# Editing a minibinder against a Streptomyces DUF6919 protein

The target is a DUF6919 domain-containing protein from Streptomyces, possibly just one domain of it. Its site spans helices, strands and loops, mixing aromatic side chains, charged groups and exposed backbone.

Target sequence: MSNPWKSARSVADLGNLMADWLEGRIPTRPGYCDTQPDEETNHLIPVLAPACRAGLVTTNSQPGHPPVRGYDGRTWRQRAFVEGWIADGALLARIRAAAKRAGMTVVAHGPSSRGGDWIPLTDADDEIQMAAGDYPGHRRMINTEWRGIGRHATNELCHATHIDLIDPVWGRDDRLWPALANVIR

Starting three-helix minibinder: MEDIYDLITDVVNDIAKAFKKGKFKVSRKEIKKAIKKVFPDLTEEEFDEYLRFIDFAIDRQFY

Predicted starting complex, target first:
């Protein structure tokens, strides 16, 4: 019955709880249907959980992988990416700079953003299955993704930046994560 | 919780959970079909209005 997400008062609190969820210490997180991410994410958790504790509250990610035959007989490929929420302007600036030096695509949306970016992330036989950068609006996205958190934490998110970090090279999985790990130290 | 966005999210998450239990990739096409079945009174204009939100909700479940 206790819901630690309802007691969160800040983006920092959300980051600590999200890291706990990624590490299997709590059973649920807002906006996700399962108790853990898909198995392909397991090798990313050692970077994602520290990133959350450092103030990049990650909400979605995937590794890159080359074209492989999927469950449906189609050929699937994906770019490495991570997205999340940052309230700390200094951390945001460091992440943007590090991502650009590493050749990553960066999309950042503040409270007044209208979205409008569309960057393919996952493809099955040339049909885009997922893309980053377009979303319904800052407050709507927060209300849906973060349903059930405390009001103080919601208010902080409303002033935070949403960021996507994307490896533009399809299938590559060895550049984004070290760059992220290095900048959050 | 009577917000249409919350109801859509619940449908997305329920279907995504079913896919993950079967160890299948979440199917964007199947989720959109299910939304239309659960909300049969949505016009094409209304569905298009919600589409960016529906896509966002589905993307969260690819994780």
């Amino acid at each position: 019955m206790s819901n630690p997400w309802k007691s969160a008062r800040s983006v920092a609190d959300l980051g600590n709880l999200m890291a706990d969820w990624l590490e299997g210490r709590i059973p649920t997180r807002p906006g996700y249907c399962d108790t853990q991410p898909d198995e392909e994410t397991n090798h990313l958790i050692p970077v994602l959980a520290p990133a959350c504790r450092a103030g990049l509250v990650t909400t979605n990610s995937q590794p890159g992988h080359p074209p492989v035959r999927g469950y449906d007989g189609r050929t699937w490929r994906q770019r490495a990416f991570v997205e999340g929420w940052i309230a700390d302007g200094a951390l945001l600036a460091r992440i943007r700079a590090a991502a650009k030096r590493a050749g990553m695509t960066v999309v950042a949306h503040g409270p007044s953003s209208r979205g409008g970016d569309w960057i393919p992330l996952t493809d099955a036989d040339d049909e885009i299955q997922m893309a980053a950068g377009d979303y319904p609006g800052h407050r709507r996205m927060i209300n849906t993704e973060w349903r059930g958190i405390g009001r103080h934490a919601t208010n902080e998110l409303c002033h935070a930046t949403h960021i996507d970090l994307i490896d533009p090279v399809w299938g590559r999985d060895d550049r984004l994560w070290p760059a992220l790990a290095n900048v959050i130290r | 919780m009577e917000d249409i966005y919350d109801l859509i999210t619940d449908v997305v998450n329920d279907i995504a959970k079913a896919f993950k239990k079967g160890k299948f990739k979440v199917s964007r096409k199947e989720i959109k079909k299910a939304i239309k079945k659960v909300f049969p009174d949505l016009t094409e204009e209304e569905f298009d209005e919600y589409l960016r939100f529906i896509d966002f909700a589905i993307d969260r479940q690819f994780y």

All structures and binding effects here come from computation, with no laboratory measurement behind them. Each candidate is compared with the parent sequence, the best design so far.

## Candidate 1

The binder gets tyrosine in place of Asp59 and lysine in place of Tyr63. Asp59 touches target Asn60 and Met130, while the terminal Tyr63 nestles among target Trp21, Tyr32, Pro37 and Thr59 through Ser61.

Predicted binding drops sharply, and the binder cannot be placed reliably. Added bulk at 59 or a charge in the tail's partly aromatic niche could be responsible.

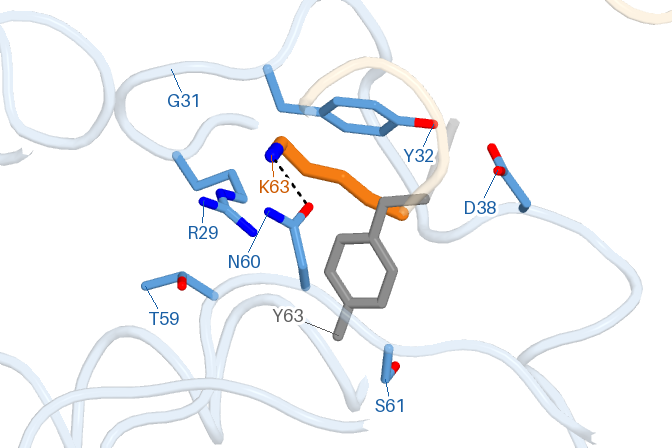
Lysine replacing Tyr63 near target Tyr32 and Asn60, with the old side chain gray, the new one orange and target residues blue. Throughout, dashed lines are the polar contacts of just the one model drawn; the description keeps to bonds found in a majority of the models.

## Candidate 2

Arginine goes in place of Lys17 and isoleucine in place of Lys20. Both lysines touch target Cys33, and Lys20 also hydrogen-bonds to target Tyr32 and pairs with Asp38.

With these edits, modelled binding is greatly weakened and no dependable arrangement emerges. Isoleucine can make neither polar link, a plausible cause, though arginine may contribute.

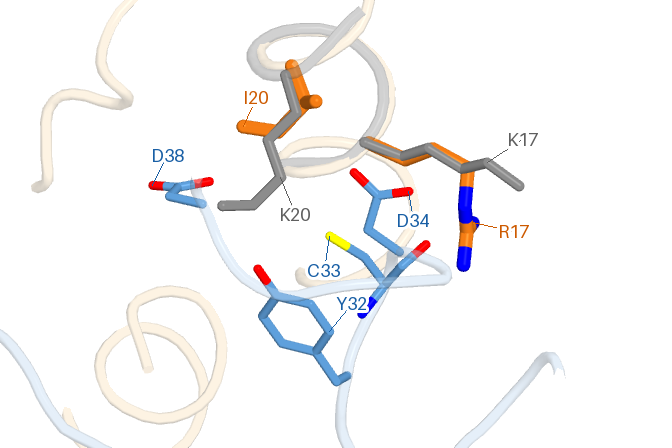
Arg17 and Ile20 overlaid on the parent's pose, near target Cys33 and Asp38.

## Candidate 3

Here leucine stands in place of Arg28, which hydrogen-bonds to the backbone of target Gln129, and glutamine in place of Tyr63, the neighbor of target Trp21 and Tyr32.

The computed verdict is strongly detrimental. Leu28 still touches Gln129, and Gln63 bonds to the target's Thr59 backbone but leaves Trp21. The salt bridge from binder Asp6 to target Arg147 also disappears. Neither edit can be blamed individually.

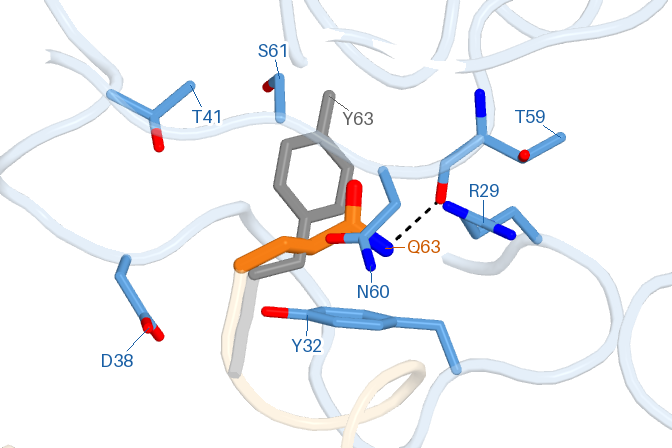
Glutamine replacing Tyr63 near target Tyr32, Thr59 and Asn60.

## Candidate 4

The third helix takes leucine in place of Phe53 and methionine in place of Phe56. The former rests against target Thr144, the latter against Tyr135, Met141 and Glu145.

Should the binder carry both, its affinity is expected to fall steeply. Leu53 shifts to target Arg140, and Met56 touches Pro136 and Met141, leaving Tyr135 and Glu145. Flat rings probably cover this surface better.

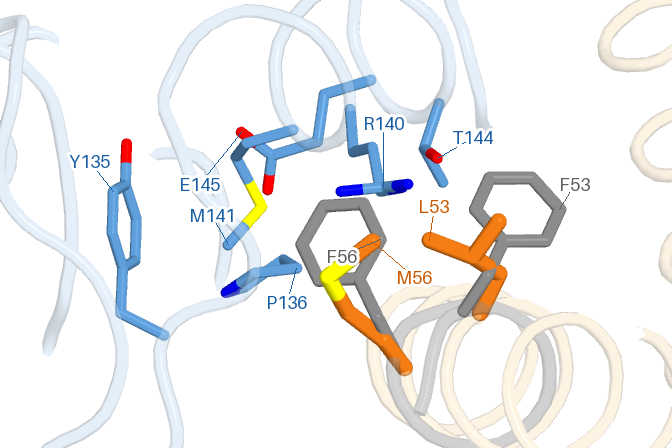
Leu53 and Met56 near target Pro136, Arg140 and Met141.

## Candidate 5

Next come alanine in place of Lys25, which leans on target Tyr71, and phenylalanine in place of Tyr63, beside target Trp21 and Pro37.

Binding falls a long way in the model. Ala25 still reaches Tyr71, and Phe63 retains most contacts, though not Pro37. Such modest local changes do not readily explain so large a loss.

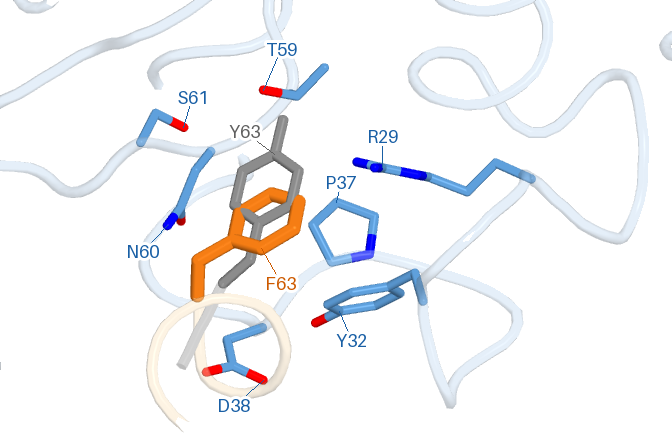
Phenylalanine replacing Tyr63 near target Tyr32 and Pro37.

## Candidate 6

This candidate has serine in place of Lys20, the partner of target Tyr32 and Asp38, and tryptophan in place of Phe24, a loop residue against target Tyr71.

Once they enter the parent sequence, predicted binding is much weaker. Trp24 finds target Glu40, His65, Val68 and Trp76, but Ser20 only grazes Asp34. As in candidate 2, losing the lysine's reach and charge is a likely cost.

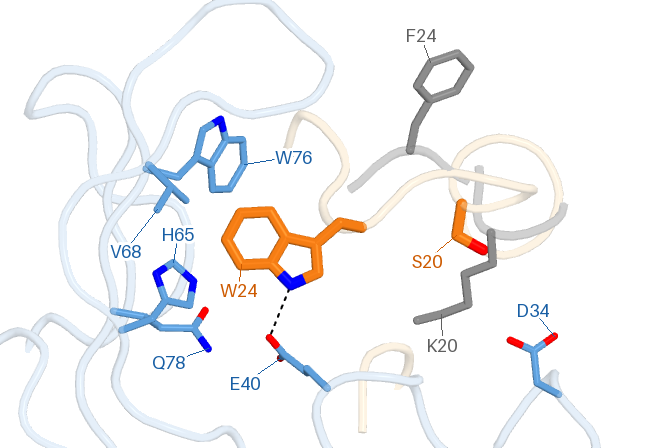
Ser20 and Trp24 near target Asp34 and Trp76, with the old binder overlaid on the new pose.

## Candidate 7

Histidine comes in place of Arg60, which forms salt bridges with target Glu83 and Glu145, and aspartate in place of Tyr63, whose backbone bonds to target Asp38.

The pair is predicted to be very harmful, leaving the binder's position uncertain. Shorter, mostly neutral histidine is probably a poor partner for the glutamates, and Asp63 may repel Asp38.

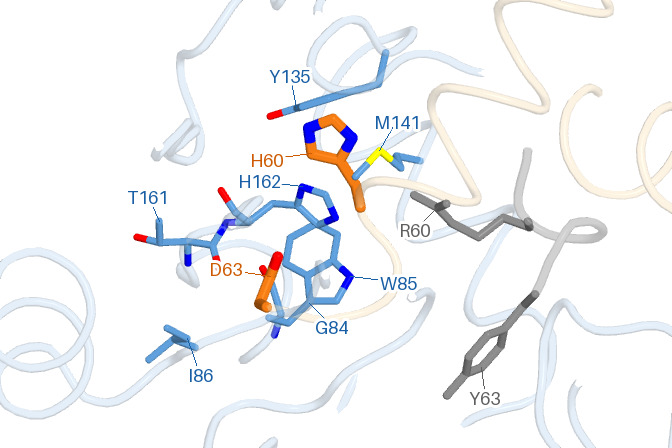
His60 and Asp63 overlaid on the parent's pose, with target Trp85, Tyr135 and Met141.

## Candidate 8

Two aromatic residues are exchanged: tyrosine in place of Phe24, against target Tyr71, and phenylalanine in place of Tyr63, against target Trp21, Tyr32 and Pro37.

With both aboard, expected affinity falls. Tyr24 keeps Tyr71, Phe63 again loses Pro37, and binder Asp6 lets go of target Arg147. The two Phe63 results suggest that a ring without a polar tip suits this niche poorly, although neither isolates the edit.

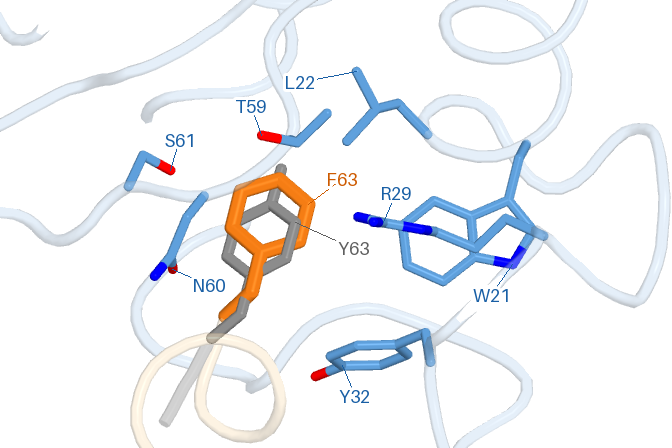
Phenylalanine replacing Tyr63 near target Trp21 and Tyr32.

## Candidate 9

The edits are leucine in place of Asn13, which touches target Cys33 from the first helix, and phenylalanine in place of Lys25, beside target Tyr71.

Binding rises, according to the model, and this becomes the parent sequence. Leu13 spreads across target Gly31, Tyr32 and Cys33, while Phe25 meets Gly70, Tyr71 and Trp76. Both plausibly bury more nonpolar surface, though their shares cannot be separated. The gain comes despite binder Asp6 losing its salt bridge to target Arg147.

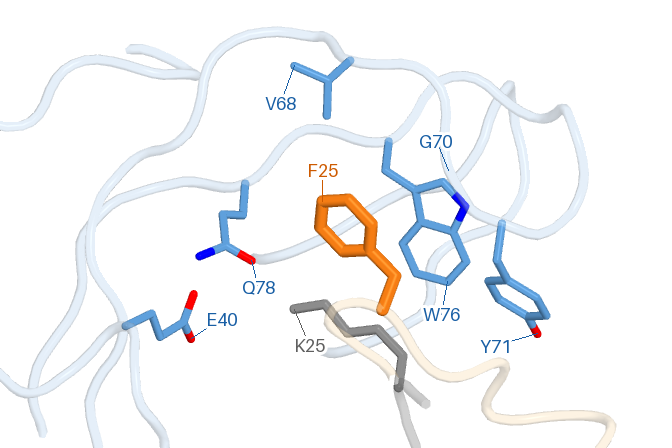
Phenylalanine replacing Lys25 near target Tyr71 and Trp76.

## Candidate 10

Now isoleucine sits in place of Phe56, which contacts target Met141 and Thr144, and serine in place of Gln61, which hydrogen-bonds to the backbone of target Gly31 and Cys33.

When these are introduced, computed binding weakens drastically and no trustworthy placement remains. Serine is probably too short for those bonds, and branched isoleucine may fit both helix and target poorly.

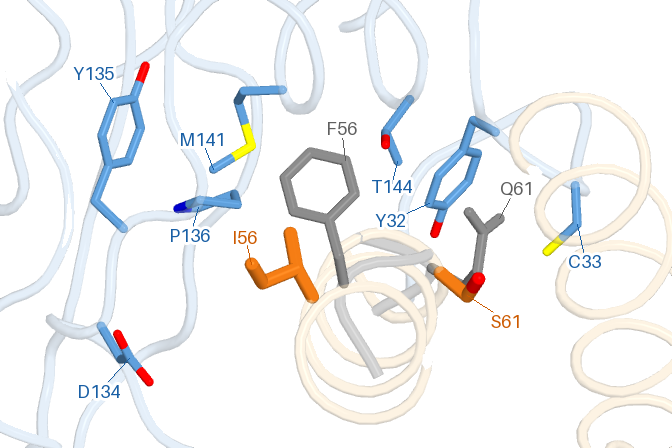
Ile56 and Ser61 with target Cys33, Met141 and Thr144.

## Candidate 11

The binder receives asparagine in place of Asp59, whose backbone bonds to target Asn60, and glutamine in place of Tyr63, which in this parent touches target Trp21, Leu22, Tyr32 and Leu48 and bonds to Thr58.

The predicted verdict is beneficial, and both edits are carried forward. Asn59 keeps its bond and touches target Met130. Gln63 gives up much nonpolar contact but hydrogen-bonds to target Arg29 and the Thr59 backbone, so polar bonds can apparently substitute for the ring. The same glutamine fared badly in candidate 3, suggesting that its partner edit or the surrounding sequence matters.

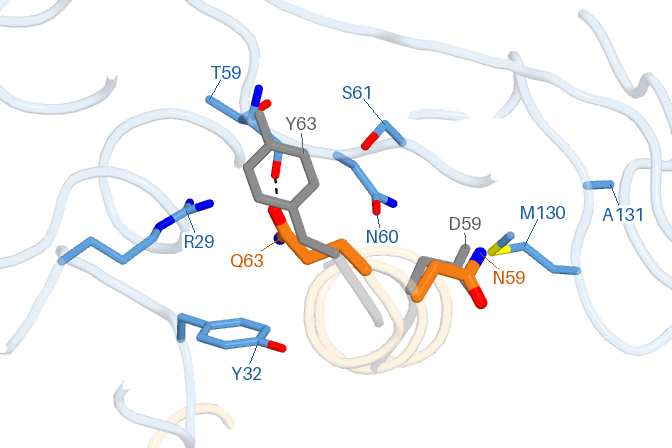
Asn59 and Gln63 near target Arg29, Asn60 and Met130.

## Candidate 12

Leucine appears in place of Arg28, which lies against target Gln129, and lysine in place of Phe62, which only brushes target Asp38, Asn60 and Ser61.

A binder carrying these is expected to lose much affinity. Lys62 gains a salt bridge to target Glu40, but Leu28 nearly leaves Gln129, and binder Phe53 loses target Pro136. The new charge pair apparently cannot offset changes elsewhere.

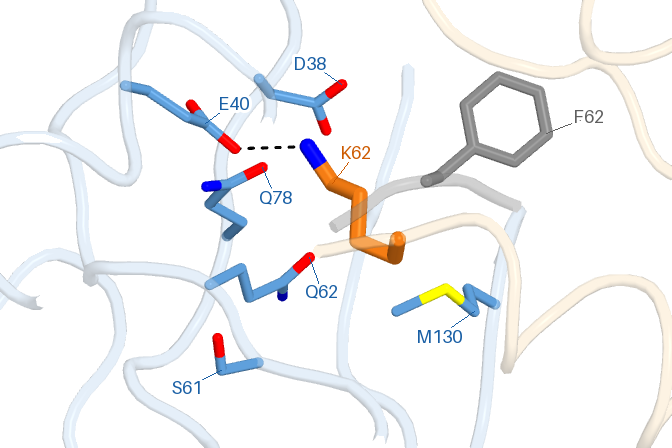
Lysine replacing Phe62 near target Glu40 and Met130.

## Candidate 13

This pair is glutamate in place of Asp6, now hardly in contact with target Arg147, and leucine in place of Phe62, lightly touching target Asp38, Asn60 and Ser61.

Modelled binding drops sharply. Both new residues remain marginal contacts, which explains little, though binder Phe25 loses target Val68 and Trp76. Phe62 might support the binder's own shape.

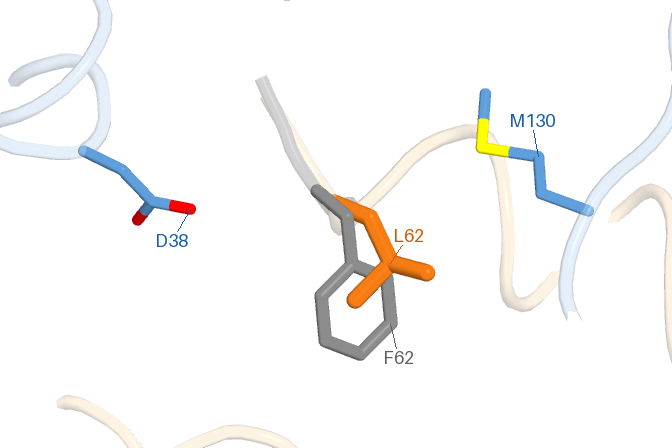
Leucine replacing Phe62 near target Asp38 and Met130.

## Candidate 14

Aspartate goes in place of Ser27, which skims target Arg74, Trp76 and Gln129, and leucine in place of Arg28, the other contact with Gln129 in this pair.

Adding them to the parent sequence weakens predicted binding. Asp27 pairs with target Arg74 but also approaches the like-charged Glu127, perhaps cancelling the benefit. Leu28 retains only a backbone bond to Gln129. Every Leu28 candidate so far has fared worse, hinting that arginine suits this spot.

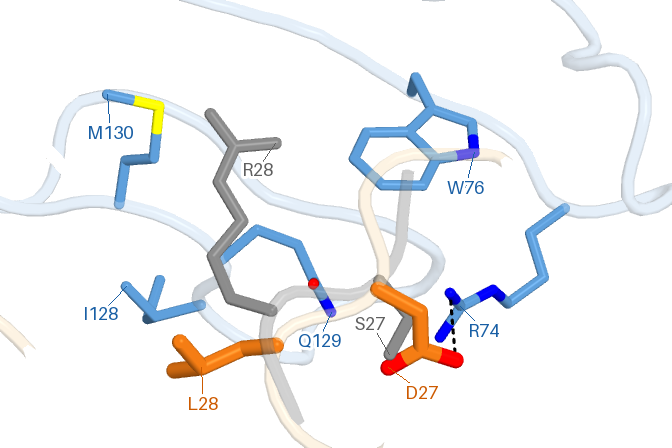
Asp27 and Leu28 near target Arg74 and Gln129.

## Candidate 15

Here the binder has leucine in place of Val26, at the fringe of target Trp76 and Gln129, and tyrosine in place of Phe56, which covers target Tyr135, Pro136, Met141, Thr144 and Glu145.

The variant is computed to be detrimental. Tyr56 keeps those contacts and adds a hydrogen bond to Glu145. However, Leu26 makes no consistent contact and neighboring Phe25 loses target Val68 and Trp76, so the cost may lie in that loop.

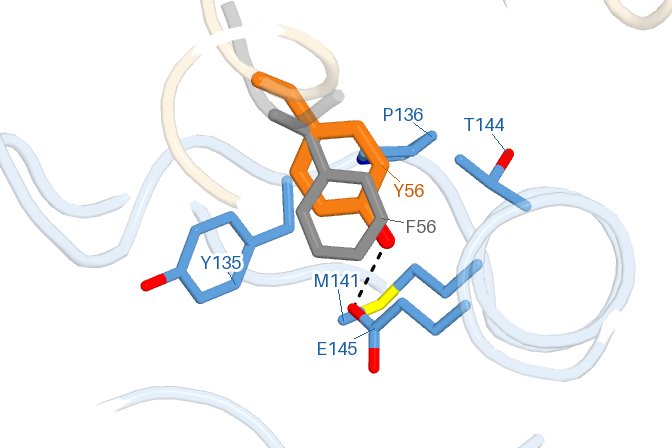
Tyrosine replacing Phe56 near target Met141 and Glu145.

## Candidate 16

Isoleucine stands in place of Lys32, which has no lasting target contact, and methionine in place of Phe56, the ring spanning target Tyr135, Met141 and Glu145.

Should the binder take both, its predicted affinity falls greatly. Ile32 stays off the interface, while Met56 picks up target Arg140 but abandons Tyr135 and Glu145. This echoes candidate 4 and again points toward a ring at 56.

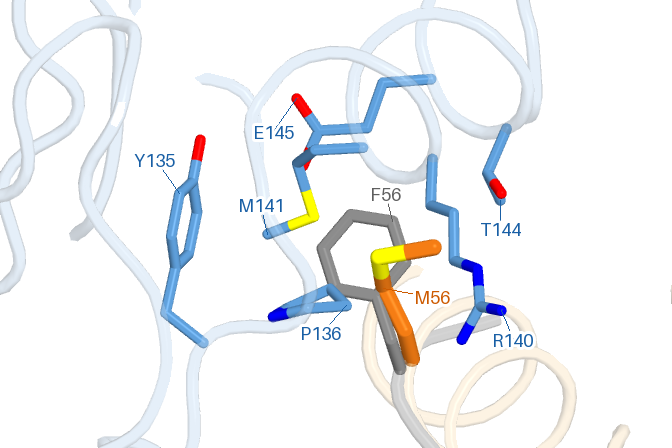
Methionine replacing Phe56 near target Tyr135, Met141 and Glu145.

## The resulting design

The best design overall is candidate 11, carrying Leu13, Phe25, Asn59 and Gln63. It is predicted to bind better than the starting sequence, with a confidently modelled interface.

Final sequence: MEDIYDLITDVVLDIAKAFKKGKFFVSRKEIKKAIKKVFPDLTEEEFDEYLRFIDFAINRQFQ

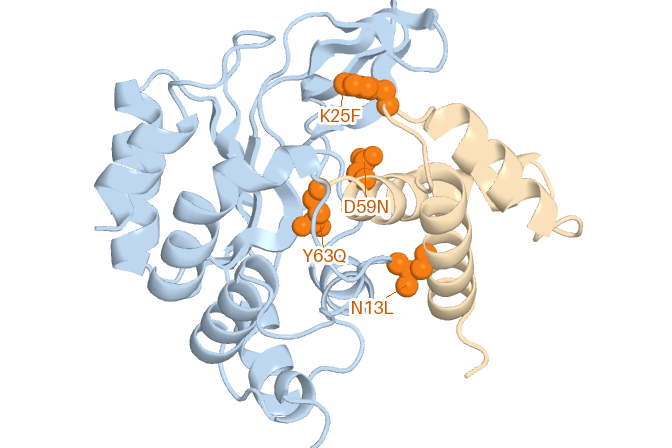
The whole final complex, with the target pale blue, the binder pale orange and side chains that differ from the start as orange spheres.

## What this target wants

Because edits came in pairs, preferences at single positions remain inferences. The predictions favor nonpolar binder residues on three patches: leucine at 13 against target Tyr32 and Cys33, phenylalanine at 25 against His65, Val68 and Trp76, and phenylalanines at 53 and 56 over Pro136, Met141 and Thr144.

They also favor long, positive side chains: binder Lys20 for target Asp38, Arg60 for Glu145, and Arg28 alongside Gln129. The unedited binder Asp10 and Arg52 add salt bridges to target Arg147 and Asp134. At the binder's end, neutral amides do well: Asn59 rests on target Met130, while Gln61 and Gln63 hydrogen-bond to exposed target backbone.

The predictions argue against shortening Lys20, Arg60 or Gln61, putting leucine at 28, removing the rings at 56 or 62, or placing a charged side chain at 63. They also caution against accepting an edit for one new salt bridge or hydrogen bond when established contacts slip elsewhere.